# Designing a minibinder against a Botrytis histidine phosphatase family protein

The target was a histidine phosphatase family protein from Botrytis.

Target sequence: MSPPTTIIHVLRHAQHDDSTGLLTDEGEEQALRLASLFLNERFLMAQHITHIFCSPMPRCQQTAKIALRDVIARGIPIFTVQELSDNREVGLSFLWRHISLRERNEIIMITQGVVLKTLLGLHNVG

Starting binder sequence: MSELILQVGIPPPEDFEKPEGLDPSFFDEENEEEIEKYGIKEAVKAPYDEEDPEKYLKEAFKELREKLEEKGLEKIKLKED

Here is the predicted structure of the unmutated complex.
Amino acid sequence: MSPPTTIIHVLRHAQHDDSTGLLTDEGEEQALRLASLFLNERFLMAQHITHIFCSPMPRCQQTAKIALRDVIARGIPIFTVQELSDNREVGLSFLWRHISLRERNEIIMITQGVVLKTLLGLHNVG
Amino acid sequence: MSELILQVGIPPPEDFEKPEGLDPSFFDEENEEEIEKYGIKEAVKAPYDEEDPEKYLKEAFKELREKLEEKGLEKIKLKED
């Protein structure tokens, strides 16, 4: 019997308009194409997603609602978490409040580029 | 032994350019068009310890960064917003 696996997909929101803070028409198209990809067995399998965590930013919420519509339709809610909004609490410790590593988890996180940079250690130190 | 698989996917912004040598080996090569549209990058697979899972997440992100640097993906612009 295979050990349990936790899979974490960390995605930046789709293209947005800096002046409105909302997705552009192209951003909406990107999110729709991502929705199609989530149905593709070769990239992501929407029927296997167990958790959605999303930054509170409107552009992230828009991306999640469009791209993960089929996952949401299965009854998986979007959990809005402040730790994904770059509010000085960047980190993934919130996960342990929501998942057990003794179970299989497949998690989608929708966040901003600055949070991704922090998680990857790409910030300039000066 | 439990496994952690970590992936980073970036929808391509208008200023995203696919680096030469990007290898979407985690994804089917026949879906190259979708990869260009979505900018999906890399995945890592790591064992983890339930007693200190945050440590293993940090190590997984470090390994992911090292893979990205080996492929030159560090040049990919990540918009901070």
């Amino acid at each position: 019997m295979s050990p349990p696996t936790t899979i974490i997909h960390v995605l930046r929101h789709a293209q947005h308009d800096d002046s409105t803070g909302l997705l552009t028409d192209e951003g909406e198209e990107q999110a729709l194409r991502l929705a199609s990809l989530f149905l593709n067995e070769r990239f992501l399998m929407a029927q296997h997603i167990t958790h959605i965590f999303c930054s509170p930013m409107p552009r992230c919420q828009q991306t999640a609602k469009i791209a993960l519509r089929d996952v949401i339709a299965r009854g998986i809610p979007i959990f809005t978490v402040q730790e994904l909004s770059d509010n000085r609490e960047v980190g993934l410790s919130f996960l342990w409040r929501h998942i057990s590593l003794r179970e299989r988890n497949e998690i989608i996180m929708i966040t901003q580029g600055v949070v991704l940079k922090t998680l990857l250690g790409l910030h300039n130190v000066g | 032994m439990s496994e952690l698989i970590l992936q980073v996917g970036i929808p391509p912004p208008e200023d995203f350019e696919k680096p030469e040598g990007l290898d979407p080996s985690f994804f089917d090569e026949e879906n190259e068009e979708e990869i260009e549209k979505y900018g999906i990058k890399e995945a890592v697979k790591a064992p983890y310890d339930e007693e200190d899972p945050e440590k293993y997440l940090k190590e997984a992100f470090k390994e992911l960064r090292e893979k990205l640097e080996e492929k030159g993906l560090e040049k990919i612009k990540l918009k901070e917003d």

All structures and binding effects described here were predicted by computation, and none was measured.

## The binder's strands and helices

Trial 1 introduced E3L/I5L into the starting design, which served as the first reference, and the model judged the variant less likely to bind. The mutations removed a negative charge from the binder's first strand and exchanged a β-branched isoleucine, which generally suits strands, for leucine. Neither design could be placed reliably on the target, so no contact explained the decline. The pair was dropped.

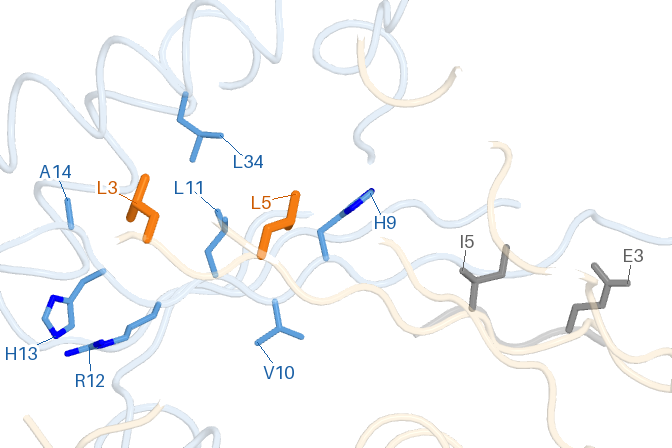
E3L/I5L in superimposed binders near target His9 to Ala14 and Leu34, with old side chains in gray, new ones in orange and target residues in blue. The close-ups each come from a single predicted structure, whose polar contacts are dashed; a bond that most other predictions lack is treated as absent in the text.

In trial 2, S2K left the predicted likelihood of binding about the same. A small polar residue at the start of the binder's first strand became long and positively charged, but the binding mode remained uncertain. The reference kept Ser2.

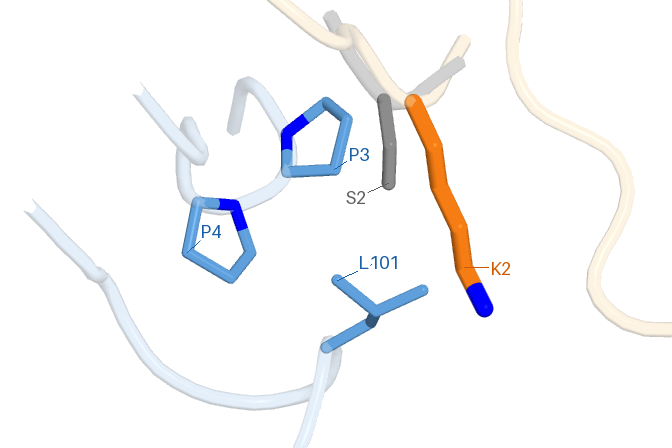
S2K beside target Pro3, Pro4 and Leu101.

Trial 3 tested Y38L, which made little difference in the model. Leucine preserved hydrophobic character in the binder's first helix while giving up the aromatic ring and hydroxyl. There was no dependable complex with either residue, and Tyr38 stayed.

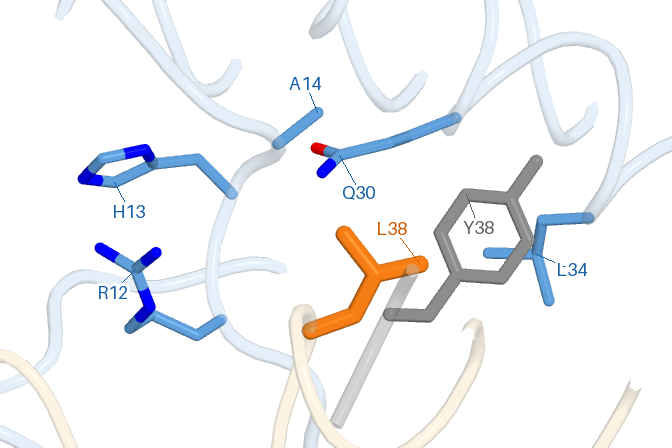
Y38L in superimposed binders, with target Arg12, His13, Ala14, Gln30 and Leu34.

With L64D, in trial 4, the design was less likely to bind, by the model, and was set aside. No trustworthy contacts were available for comparison. Aspartate is charged and a poor helix former, so it may have unsettled the binder's second helix or its hydrophobic packing.

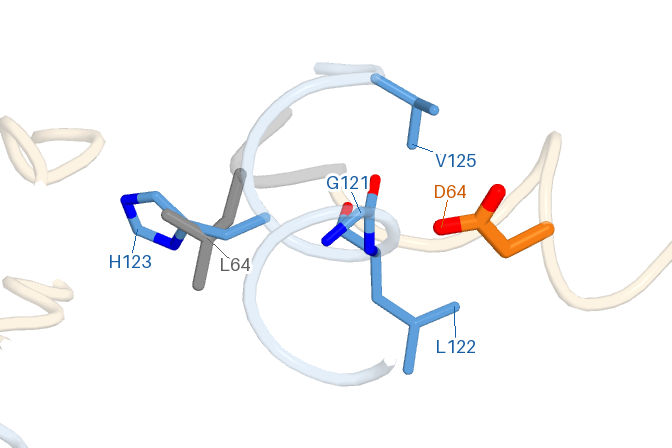
L64D in overlaid binders, with target Gly121, Leu122, His123 and Val125.

Y48S, the mutation in trial 5, lowered the modelled likelihood of binding. It replaced a large aromatic residue in the binder's second strand with a small polar one. Loss of nonpolar surface was a plausible cause, although neither design docked clearly enough to show it. The reference was unchanged.

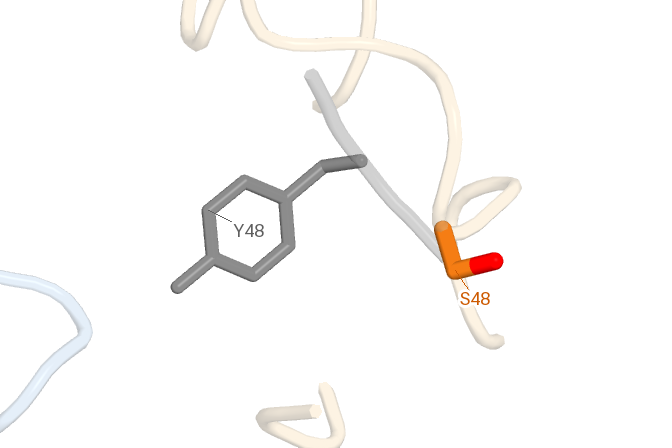
Y48S in superimposed binders, with no target residue near enough to be drawn.

Trial 6 made E14A, and the variant was predicted to be about as likely to bind as the reference. Whereas binder Glu14 had no assignable partners, Ala14 lay against target Glu26 and formed a backbone hydrogen bond to target Arg33. These loop contacts brought no clear advantage, and the mutation was not kept.

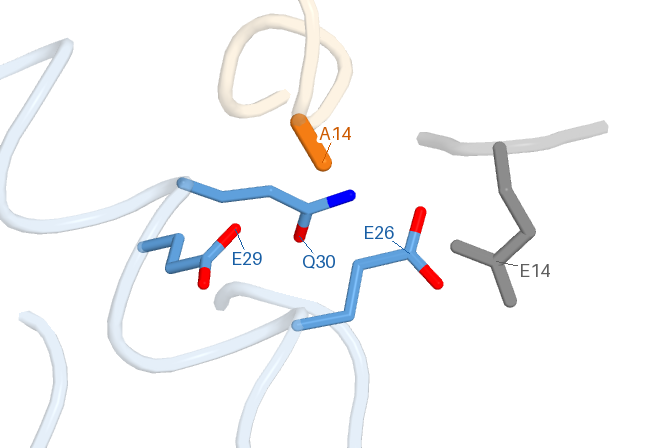
E14A in overlaid binders, near target Glu26, Glu29 and Gln30.

In trial 7, L6W/I10Q gave a design that the model rated less likely to bind. One aliphatic residue of the binder's first strand became much bulkier and another became polar. Without a settled binding mode or a test of either mutation alone, the cause remained open, and both were discarded.

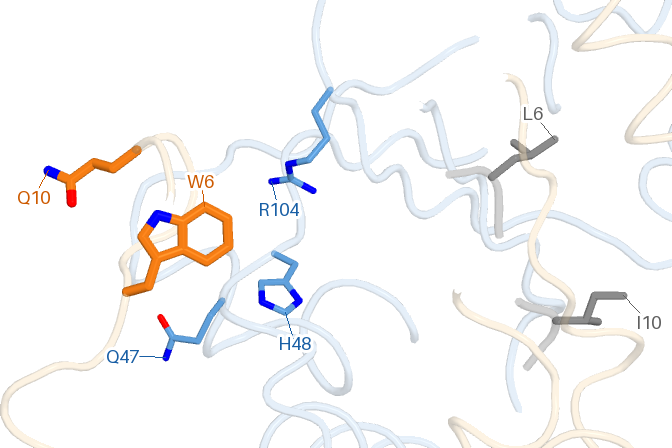
L6W/I10Q in superimposed binders, with target Gln47, His48 and Arg104.

Trial 8 introduced K41F, and the design was more likely to bind, by the model. A flexible, charged side chain in the binder's second strand gave way to a hydrophobic ring. The binder now took up a defined position on the target, yet Phe41 itself made no consistent contact there, so direct packing did not explain the gain. The ring may have helped to organize the binder's own fold. This variant became the reference.

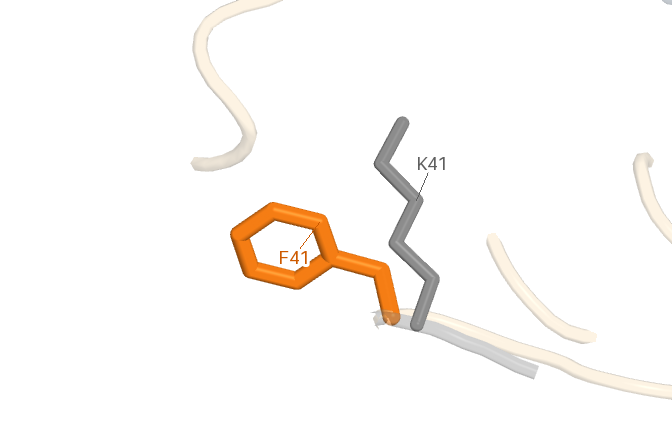
K41F, with no target residue close enough to be shown.

## The binder's first strand and adjoining loop

Trial 9 added L4K, which made predicted binding far less likely. In the reference, binder Leu4 rested against Thr6 and Ile8 on a target strand. With Lys4, the model could no longer place the binder with confidence. A charged group was probably a poor partner for the nonpolar surface that leucine had covered, and Leu4 was retained.

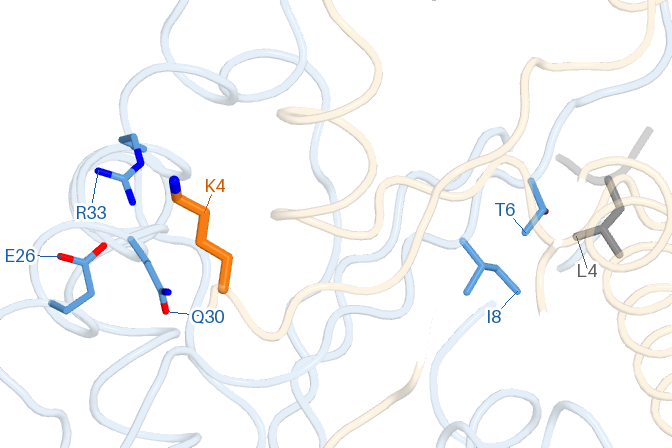
L4K in overlaid binders, with target Thr6, Ile8, Glu26, Gln30 and Arg33.

The S2W/L57D variant of trial 10 was far less likely to bind, according to the model. Binder Ser2 had only grazed target Pro3, Pro4 and Leu101, while Leu57, in the binder's second helix, had leaned on target Leu92. The variant had no well-defined complex and was rejected. Putting a carboxylate at a leucine-to-leucine contact was a likely cost, but the bulky tryptophan could also have contributed.

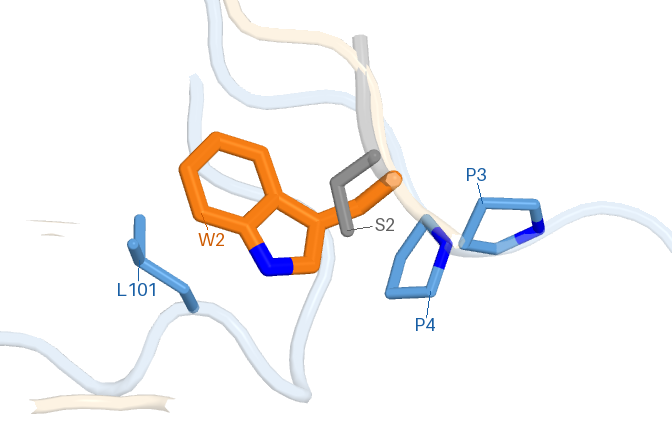
S2W near target Pro3, Pro4 and Leu101.

Trial 11 combined L6Y/L64P, and the computed likelihood of binding fell sharply. Binder Leu6 had contacted target Ile8, and binder Leu64 had contacted target Leu120. After mutation, the docking became uncertain. Proline lacks the amide hydrogen needed within a helix and may have distorted the second helix, while tyrosine may have crowded the strand contact. The two effects could not be separated, and neither mutation was carried forward.

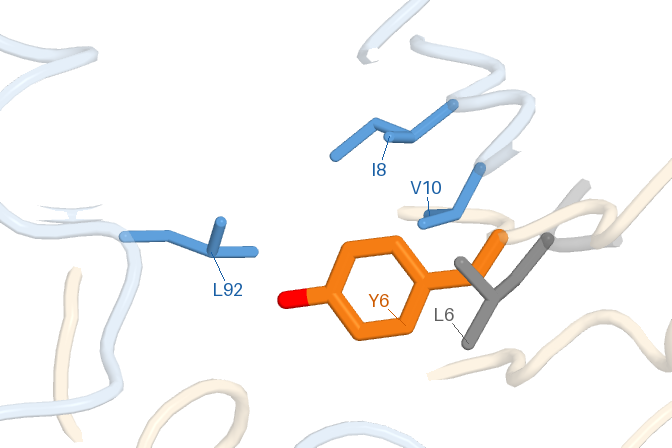
L6Y beside target Ile8, Val10 and Leu92.

In trial 12, P11R/K79E left the design less likely to bind, by the model. Binder Pro11 had nestled against target His13, Ala14 and Gln30, and Lys79, in the binder's terminal loop, had shared a main-chain hydrogen bond with target Gly113. No reliable arrangement remained in the variant. Losing proline's rigidity may have loosened the first loop, or the charge reversal may have displaced the tail. The reference stood.

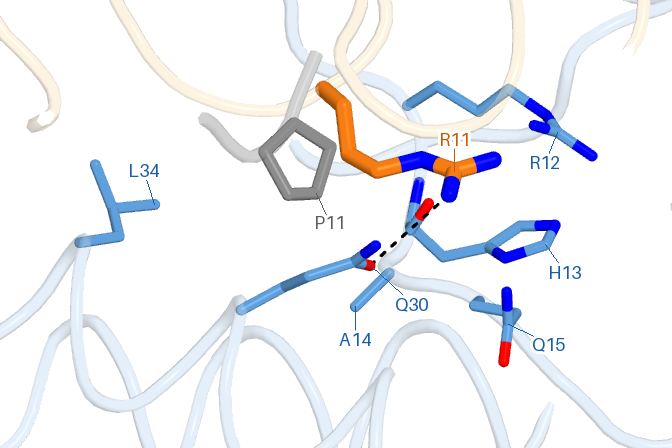
P11R among target Arg12, His13, Ala14, Gln15, Gln30 and Leu34.

## The target loop around Leu101

Trial 13 tested Y48I, and the model found the design far more likely to bind. Binder Tyr48 had touched target Thr6 and Leu101 and formed a hydrogen bond to Thr6, whereas Ile48 kept only the Leu101 contact. Elsewhere, binder Ser2 gained a hydrogen bond to the backbone of target Leu101, and binder Asp81 no longer sat close to the like charge of target Asp18. Binder Pro53 lost its contact with target Leu101, and binder Leu78 lost a backbone hydrogen bond to target Lys117.

Together with the serine result in trial 5, this suggested that position 48 needed hydrophobic bulk, and that a compact, strand-favoring isoleucine supplied it better than tyrosine did. Y48I joined K41F in the reference.

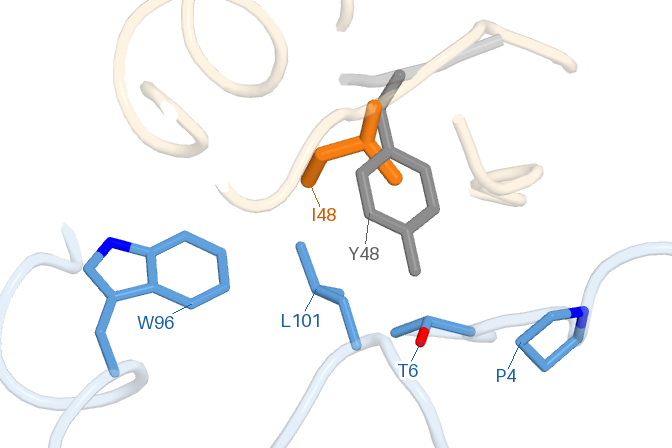
Y48I with target Pro4, Thr6, Trp96 and Leu101.

E14N/E50I, in trial 14, left the modelled chance of binding essentially unchanged. Binder Ile50 still lay against target Leu101 and Arg102 but lacked the salt bridge that Glu50 had made with Arg102. Binder Asn14 met target Gln15, whereas Glu14 had brushed target Arg33. The binder also shifted: its Ile10 reached target Leu116, its Pro11 exchanged target His13 and Gln30 for Arg12, and its Ser2 lost the bond to target Leu101. Gains and losses may have cancelled, and the pair was not adopted.

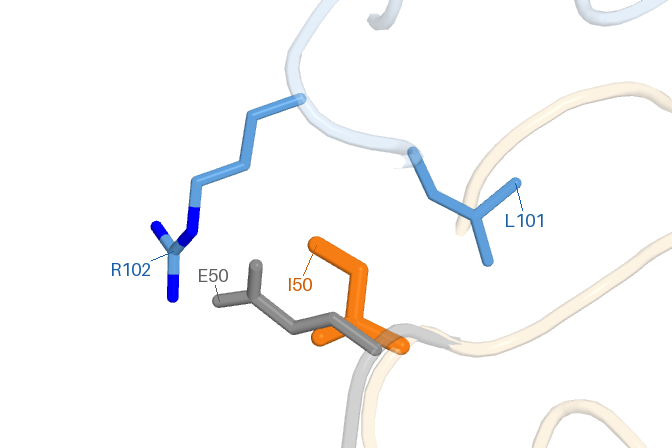
E50I beside target Leu101 and Arg102.

## The helical contacts and flanking loops

With I76Y/K77F, in trial 15, the design became far more likely to bind, by the model. Both positions lay in the binder's third helix. Ile76 had lacked a steady partner, while Tyr76 made a backbone hydrogen bond to target Arg12. Lys77 had only skimmed that arginine, while Phe77 settled against target Leu116 and Leu120. The binder shifted, so that its Pro11 met target Arg12 in place of Gln30, its Pro12 moved from target Arg33 to Gln30, and its Glu14 formed a hydrogen bond to target Gln15.

Covering two leucines with an aromatic ring, and removing a positive charge near an arginine, offered a reasonable explanation. Neither mutation was tested alone, however, so the credit belonged to the pair. Both entered the reference.

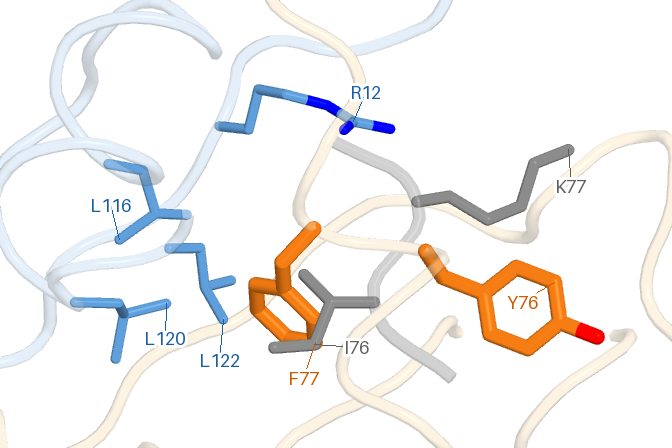
I76Y/K77F with target Arg12, Leu116, Leu120 and Leu122.

Trial 16 reversed a charge with E54K, and predicted binding was about as likely as before. Glu54, in the binder's second helix, had rested on target Ser93 and formed hydrogen bonds to its backbone and to target Trp96. Lys54 made only glancing contact with target Gly91, Ser93 and Trp96. Meanwhile, binder Leu78 gained contact with target Leu122, and binder Phe41 lost a contact it had by then acquired with target Phe43. The hydrogen bonds apparently added little or were compensated, and Glu54 stayed.

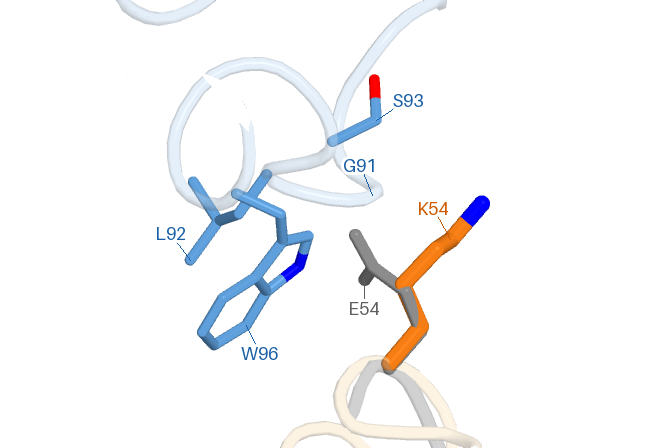
E54K near target Gly91, Leu92, Ser93 and Trp96.

In trial 17, E14Q/D49S had no appreciable effect on the computed likelihood of binding. Binder Gln14 touched target Gln15 lightly, without the hydrogen bond made by Glu14, and binder Ser49 remained as marginal to target Leu101 as Asp49 had been. Binder Ser2 lost its bond to that leucine's backbone. Neither loop position seemed to require a negative charge, and the reference was kept.

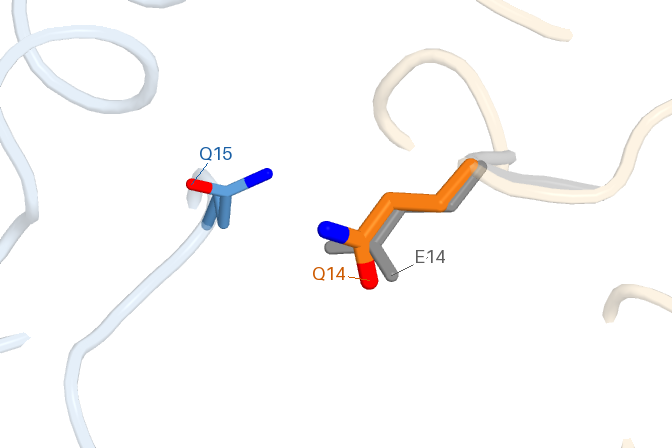
E14Q beside target Gln15.

## The interface as a whole

The best design of the series carried K41F/Y48I/I76Y/K77F. By the model, it was far more likely to bind than the starting design, and its interface was predicted with confidence.

Final binder sequence: MSELILQVGIPPPEDFEKPEGLDPSFFDEENEEEIEKYGIFEAVKAPIDEEDPEKYLKEAFKELREKLEEKGLEKYFLKED

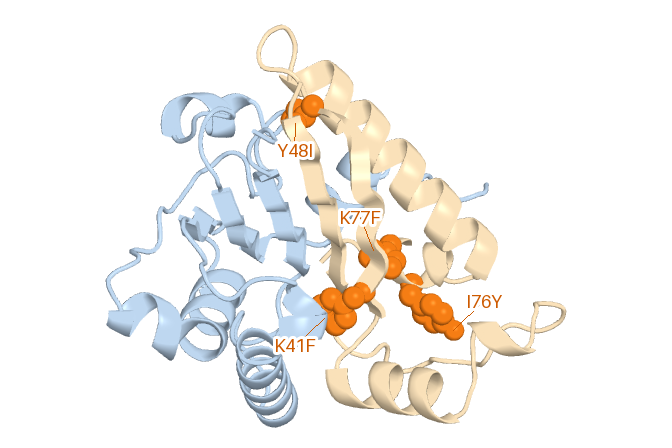
The whole final complex, with the target in pale blue, the binder in pale orange and the side chains that differ from the start as orange spheres.

The predictions favored a binder that paired a strand with the target and flanked it with hydrophobic contacts. Binder Glu3, Ile5, Gln7 and Gly9 made main-chain hydrogen bonds along target Thr6, Ile8, Val10 and Arg12, while the aliphatic binder residues Leu4 and Leu6 covered target Ile8. At the other end of the chain, binder Glu80 bonded to the backbone of target Gly113 and Val114 and formed a salt bridge with target Lys117, although its contribution was not tested.

Around the paired strand, the model preferred an aromatic ring at binder position 41, which in the final complex lay against target Leu11, Leu34, Leu37 and Phe43, and a compact hydrophobic residue at position 48, facing target Leu101. It also favored the aromatic pair at binder positions 76 and 77, beside target Arg12, Leu116 and Leu120. Binder Leu57 and Phe61 extended the nonpolar surface to target Leu92. The polar contacts at binder positions 14, 50 and 54 tolerated the substitutions tried.

The predictions argued against lysine at binder position 4, serine at 48 and aspartate at 64. With less certainty, because the mutations came in pairs, they also argued against large aromatics at 6, aspartate at 57, proline at 64 and arginine in place of Pro11. Overall, they favored keeping the binder's strands and helices intact and meeting the target's nonpolar patches with uncharged, hydrophobic side chains.